The target is a DUF1877 domain-containing protein from Actinomycetes.

Target sequence: MGMTWDGWALTGAEASAVRADPESIWERLNADRTSPSAVDLDKAWHGIHWLLTGDPWTTEGPLASVIFGGEELDGNFGYGPPRLLDPSGVAAIAAALADVDPTTLRARFDPAAMASAEVYPDIWDDADSFAGYLAPNFVAVKEFYRAAAERGQWVLQLLH

Starting nanobody, numbered sequentially along its chain: QVQLQESGGGLVQAGGSLRLSCAASGSTSGIAAMGWYRQAPGKQRELVAVIFGPLINYADSVKGRFTISRDNAKNTVYLQMDSLRPEDTAVYYCNALDSRGPDDEYWGQGTQVTVSS

The two are predicted to dock like this:
Amino acid sequence: MGMTWDGWALTGAEASAVRADPESIWERLNADRTSPSAVDLDKAWHGIHWLLTGDPWTTEGPLASVIFGGEELDGNFGYGPPRLLDPSGVAAIAAALADVDPTTLRARFDPAAMASAEVYPDIWDDADSFAGYLAPNFVAVKEFYRAAAERGQWVLQLLH
Amino acid sequence: QVQLQESGGGLVQAGGSLRLSCAASGSTSGIAAMGWYRQAPGKQRELVAVIFGPLINYADSVKGRFTISRDNAKNTVYLQMDSLRPEDTAVYYCNALDSRGPDDEYWGQGTQVTVSS
């Protein structure tokens, strides 16, 4: 299926449980992820990260933390350790995203620059890759962080 | 499309070292990630190490003992295996993930690593 990114909004009790037993994340990966407490960005995560930050790999700042935020946990789930954001980090992300919408991101969309920076996957020359793929996934993750912040929740991130 | 060729397996005593290599050939410009998996007899194939750009991940059981690296100019990924244990005995498979279209994973044929006690 490629390299895919999932996020889960967690209560404080759930975050404590995941930290104490990172292997429990397998149950979340195998569960139905249509809940409002989860978001599945599929392969759109790297393009979204580029559009938010201008860099394929930066981890600095709340916009980078949308994809690469929080504390690394133990566990072997694929393309990196699980990451856990506390409620203050989630709130900072939601605040940073408040003034960002698809129009903002479209202005940064540059297929040649993204291909040169090796933004995964190599699909950016497809005419529909922004409007049909990146934009709807961005809207989903923005709403995910907004709702998690409103509820004072933690966020678990996984690239797998 | 993409062919993966492993080398470097063999028999080694516990505490010893081996270096596996995997050369990719064919349509390699679309390869995003490369890695190593292993399968011991009667067990499922498990991740050992993966590399994608600056992202590197290891199975917990090999952290500190194994090192993955990649030579992009040669389209080759390496696995340096130090402080080997009998539990590391397995067939080791090279893996590559294509970045285009429907995801295509490519697998090598595997190389046997046997660690004697």

All structures and changes in binding described here are computed predictions rather than measurements.

## Trial 1: V50T + E105D

Were the binder to take on V50T + E105D, the predicted result would be improved binding. In CDR2, Thr50 rests against the target's Tyr79 as valine did, and adds a hydrogen bond to the backbone of target Gly78. Threonine supplies a hydroxyl at nearly the same size, which plausibly suits this loop. In CDR3, Asp105 grazes target Met1, where glutamate had no steady contact. Neither mutation is tested alone, and both carry forward into the incumbent, the best design so far.

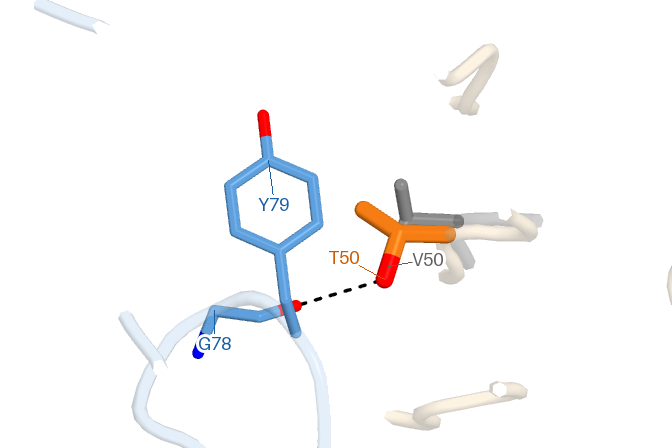
V50T beside target Gly78 and Tyr79, with the old side chain gray, the new one orange and target residues blue. Dashes in these pictures mark polar contacts in a single prediction; a bond that most other predictions lack is treated as absent in the text.

## Trial 2: T50W + D103N

Introduced into the incumbent, T50W + D103N produces a large loss in predicted binding. Trp50 lies against target Met3 and Tyr79 but gives up the Gly78 hydrogen bond, while binder Ala33 loses those same two neighbors, suggesting that the bulky ring displaces it. Binder residue 103 also loses a faint contact with target Met1, so either mutation may contribute.

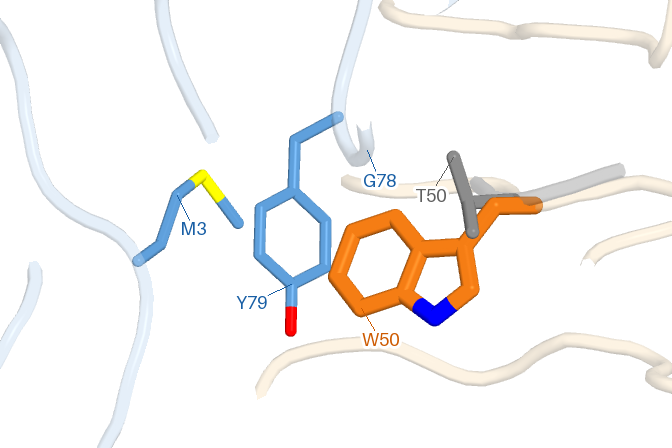
T50W with target Met3, Gly78 and Tyr79.

## Trial 3: T50H

Compared with the incumbent, T50H produces looser predicted binding. Histidine keeps both the hydrogen bond to target Gly78 and the contact with Tyr79, yet binder Ala33 parts from that tyrosine. The hydrogen bond is apparently not enough when it comes with a larger side chain.

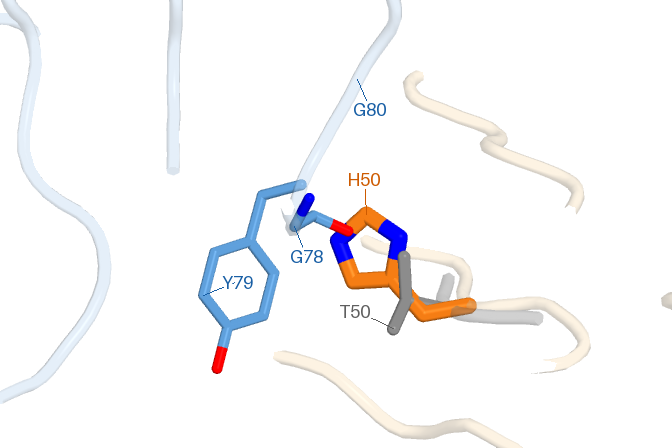
T50H with target Gly78, Tyr79 and Gly80.

## Trial 4: T50F

The T50F variant versus the incumbent: the variant is predicted to bind more weakly. Phenylalanine still meets target Tyr79, but its ring has no polar group to offer Gly78. Binder Ala33 again loses target Met3 and Tyr79, consistent with limited room around position 50. Thr50 stays.

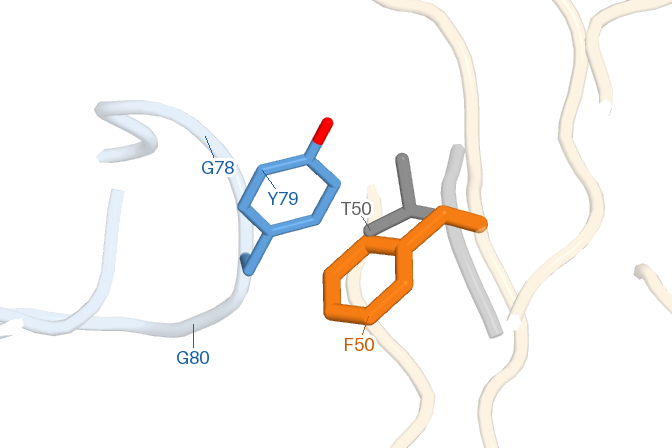
T50F with target Gly78, Tyr79 and Gly80.

## Trial 5: D105N

Were the binder to take on D105N, binding would be expected to stay about the same. The light touch on target Met1 disappears, and binder Leu47 leaves target Gly78. Meanwhile, binder Ser99 gains a hydrogen bond and Arg100 a salt bridge, both with target Asp122. These changes may offset one another, and the incumbent keeps Asp105.

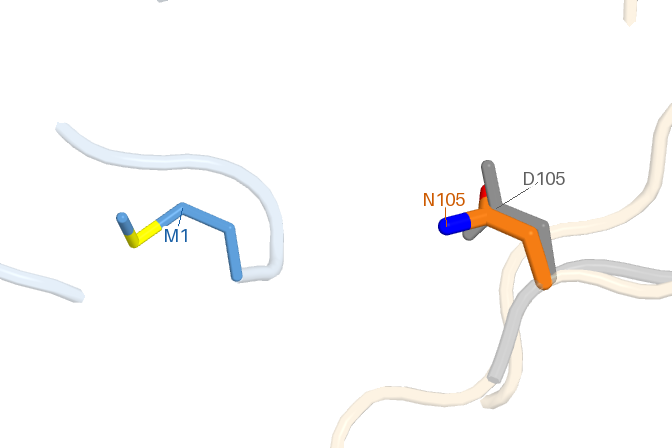
D105N with target Met1.

## Trial 6: N57S

Introduced into the incumbent, N57S produces a gain in predicted binding. Asn57 in CDR2 hydrogen-bonds to target Asn76 and the Gly78 backbone, and lies along Gly78, Tyr79 and Gly80. Serine retains only the bond to Asn76, so the contacts do not explain the gain, though a shorter side chain might fit this loop with less strain. Ser57 carries forward.

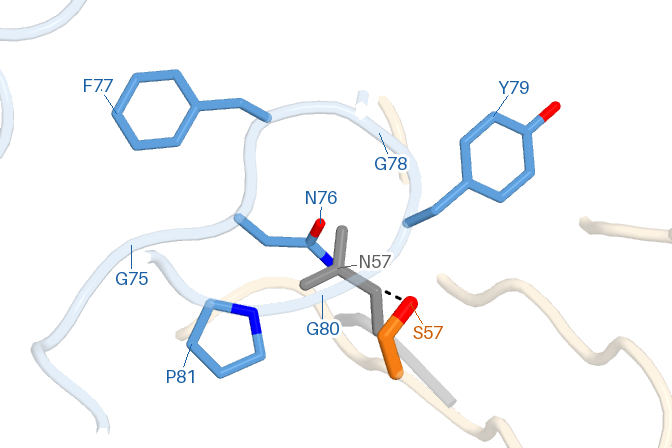
N57S beside the target stretch from Gly75 to Pro81.

## Trial 7: F52W + A59Q

Compared with the incumbent, F52W + A59Q produces much looser modelled binding. Phe52 in CDR2 sits among target Met3, His46, Trp57 and Tyr120, and tryptophan keeps these while adding Trp45. Binder residue 59 only brushes target Asn76 in either form. The larger ring may fit poorly despite its extra reach, but its effect cannot be separated from that of A59Q.

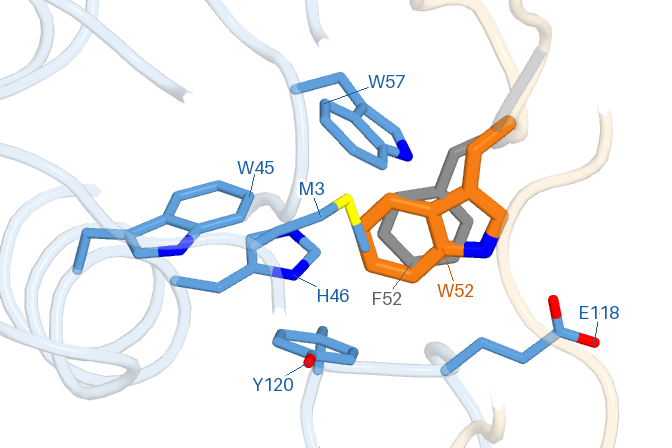
F52W with target Met3, Trp45, His46, Trp57, Glu118 and Tyr120.

## Trial 8: A32V

The A32V variant versus the incumbent: the variant is predicted to bind far more weakly. Both alanine and valine at this CDR1 position lean on target Tyr120, so the contacts give no reason for the drop. One inference is that the space beside the ring admits a methyl group but not a branched side chain.

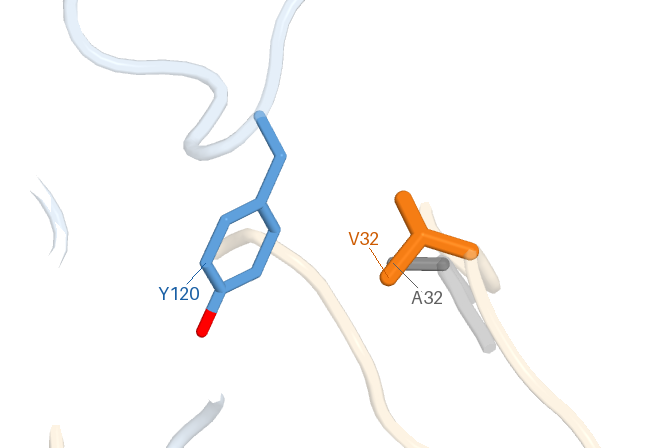
A32V with target Tyr120.

## Trial 9: T50K + S57N

Were the binder to take on T50K + S57N, the computed result would be a loss of binding. Lys50 hydrogen-bonds to target Tyr79 instead of Gly78, while Asn57 regains its bond to Gly78. The binder's framework Leu47 loses target Asn76 and Gly78. Both mutations may hurt, since one undoes an earlier gain and the other again enlarges position 50.

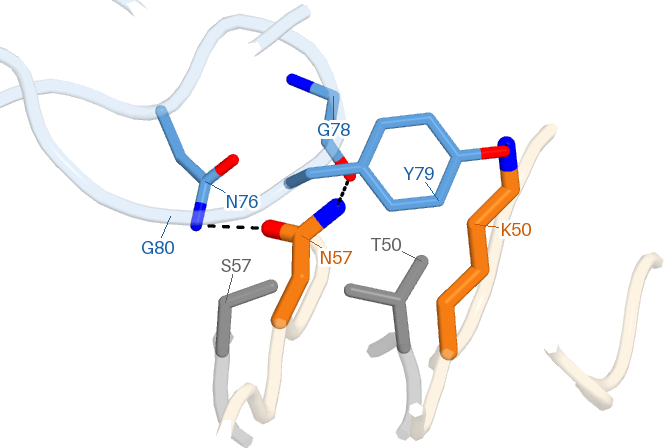
T50K + S57N with target Asn76, Gly78, Tyr79 and Gly80.

## Trial 10: L55P + L97V

Introduced into the incumbent, L55P + L97V produces a predicted gain in binding. Pro55 in CDR2 keeps leucine's contact with target Trp57. Val97 in CDR3 keeps target Gly2 and Tyr120 but releases Met3. Binder Asp105 now hydrogen-bonds to the backbone of target Met1 and Gly2, and binder Phe52 trades target His46 and Tyr120 for Tyr79. The smaller side chains may let the loops settle differently, though neither can be credited alone. Both carry forward.

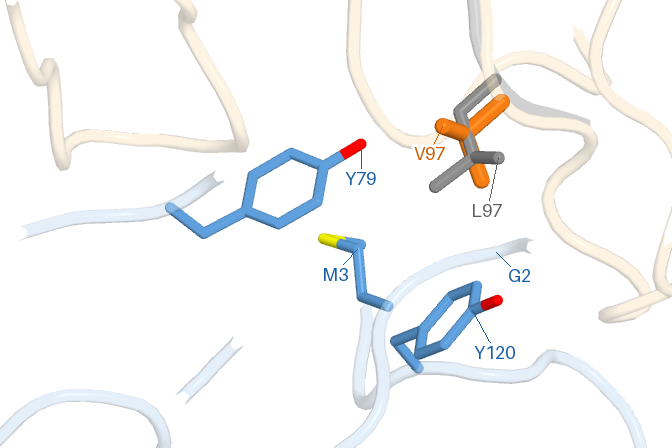
L97V with target Gly2, Met3, Tyr79 and Tyr120.

## Trial 11: P55L + G101A

Compared with the incumbent, P55L + G101A produces looser predicted binding. Leu55 still meets target Trp57, while binder Phe52 leaves target Tyr79 for Trp45, His46 and Tyr120. In CDR3, Ala101 lacks the backbone hydrogen bond that glycine makes to target Lys43. That bond may depend on glycine's flexibility, although the reversion at 55 could also explain the loss.

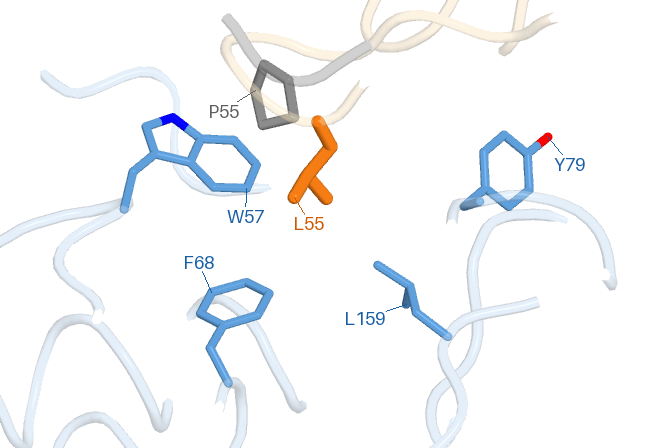
P55L with target Trp57, Phe68, Tyr79 and Leu159.

## Trial 12: P55L + V97A

The P55L + V97A variant versus the incumbent: the variant is expected to bind far more weakly. Leu55 reaches target Phe68 as well as Trp57. Ala97 loses valine's hold on target Gly2 and Tyr120 and merely skims Met3 and Tyr79, while binder Asp105 loses its bond to Gly2. Since trial 11 shares P55L, the steeper drop suggests that alanine is too small at 97.

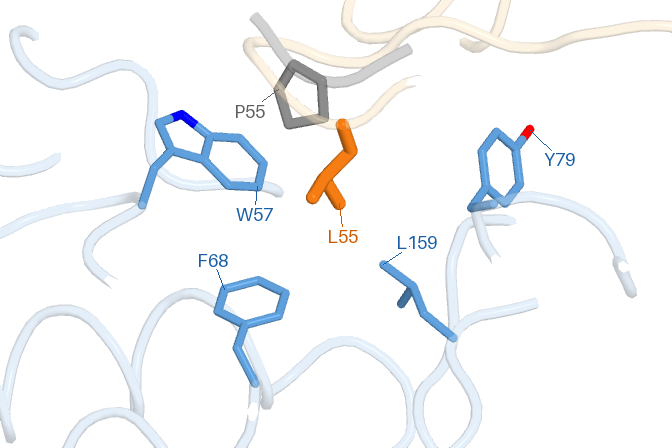
P55L beside target Trp57, Phe68, Tyr79 and Leu159.

## Trial 13: F52W + D98W

Were the binder to take on F52W + D98W, predicted binding would fall. Trp52 adds target Phe68 and Leu159 to its neighbors, while CDR3 residue 98 remains at the fringe of target Tyr120. Binder Ser57 loses its bond to target Asn76, and binder Gly101 and Asp103 lose their links to target Lys43. The added nonpolar contact seems not to repay these polar losses.

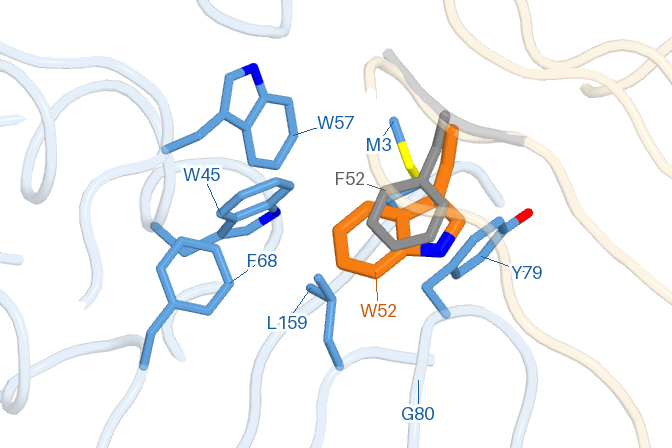
F52W with target residues including Met3, Trp57, Phe68, Tyr79 and Leu159.

## Trial 14: N95T + P102L

Introduced into the incumbent, N95T + P102L produces essentially no net change in predicted binding. Residue 95 gives up a marginal contact with target Tyr79, and residue 102 gives up one with target Gly2 while still grazing Lys43. Both CDR3 positions look peripheral, which may explain their tolerance. Neither mutation is kept.

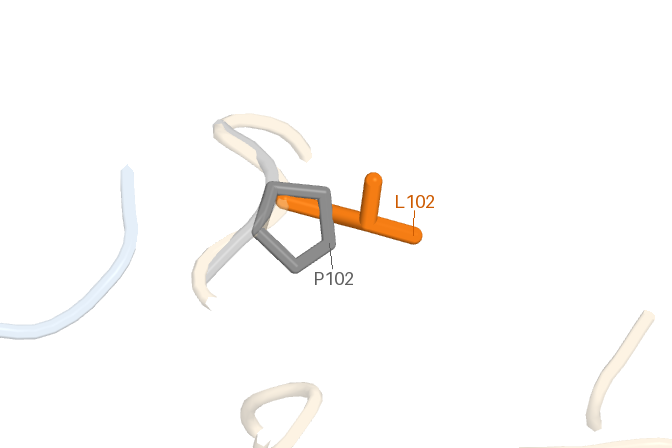
P102L, with no target residue near enough to be drawn.

## Trial 15: F52L + G101R

Compared with the incumbent, F52L + G101R produces looser computed binding. Leu52 touches the same target residues as phenylalanine, though without an aromatic face. Arg101 loses the backbone bond to target Lys43, and binder Asp105 lets go of target Met1 and Gly2. New CDR3 contacts with target Asp122 and Gly2 apparently do not compensate. Either mutation could be responsible.

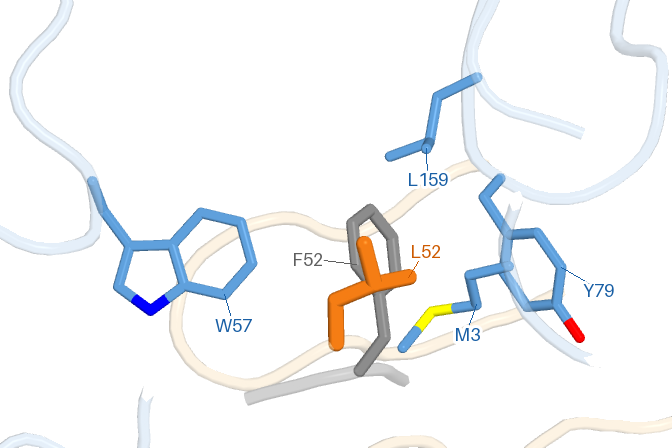
F52L with target Met3, Trp57, Tyr79 and Leu159.

## Trial 16: A33G + S99P

The A33G + S99P variant versus the incumbent: the variant is predicted to bind far more weakly. Pro99 preserves the backbone hydrogen bond to target Asp122. Gly33 in CDR1 lacks the methyl group that meets target Met3. Binder Thr50 and Phe52 both lose target Tyr79, and Thr50 also loses its bond to Gly78. Ala33 may support this cluster, but a cost from the rigid proline cannot be excluded.

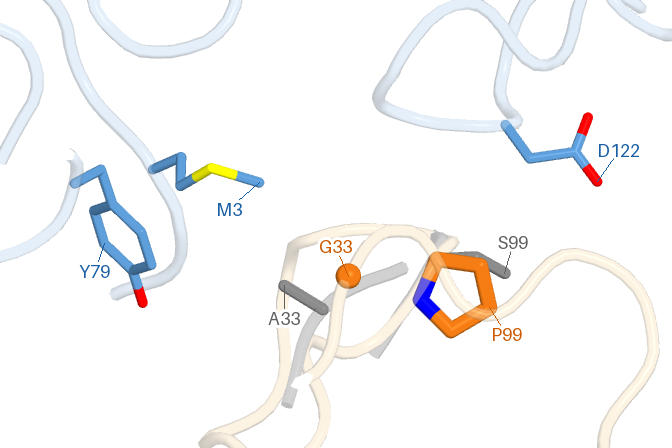
A33G + S99P with target Met3, Tyr79 and Asp122.

## Final design

The best design is the incumbent from trial 10, carrying V50T + L55P + N57S + L97V + E105D. It is predicted to bind far better than the starting nanobody, and its interface is modelled with confidence.

Final sequence: QVQLQESGGGLVQAGGSLRLSCAASGSTSGIAAMGWYRQAPGKQRELVATIFGPPISYADSVKGRFTISRDNAKNTVYLQMDSLRPEDTAVYYCNAVDSRGPDDDYWGQGTQVTVSS

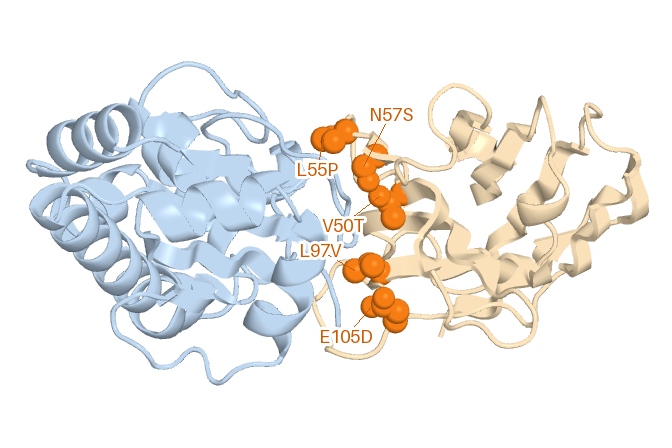
The final complex, with the target pale blue, the binder pale orange and side chains that differ from the start as orange spheres.

## What this target wants

The predictions favor compact polar side chains against the target loop from Asn76 to Gly80. Binder Thr50 bonds to the Gly78 backbone, and Ser57 to Asn76 and the Gly80 backbone, with framework Leu47 alongside. The target's Met3, Trp57, Tyr79 and Tyr120 call for closely sized nonpolar partners: alanine at binder positions 32 and 33, phenylalanine at 52, proline at 54 and 55, and valine at 97.

CDR3 supplies further polar links. Its Ser99 pairs with the backbone of target Asp122, Gly101 and Asp103 engage target Lys43, and Asp103 and Asp105 hold the backbone at the target's N terminus.

The predictions most clearly disfavor rings at binder position 50 and valine at 32. On the less direct evidence of paired mutations, they also disfavor replacing Phe52 or Gly101 and shrinking Ala33 or Val97. Overall, they favor a close fit over extra reach.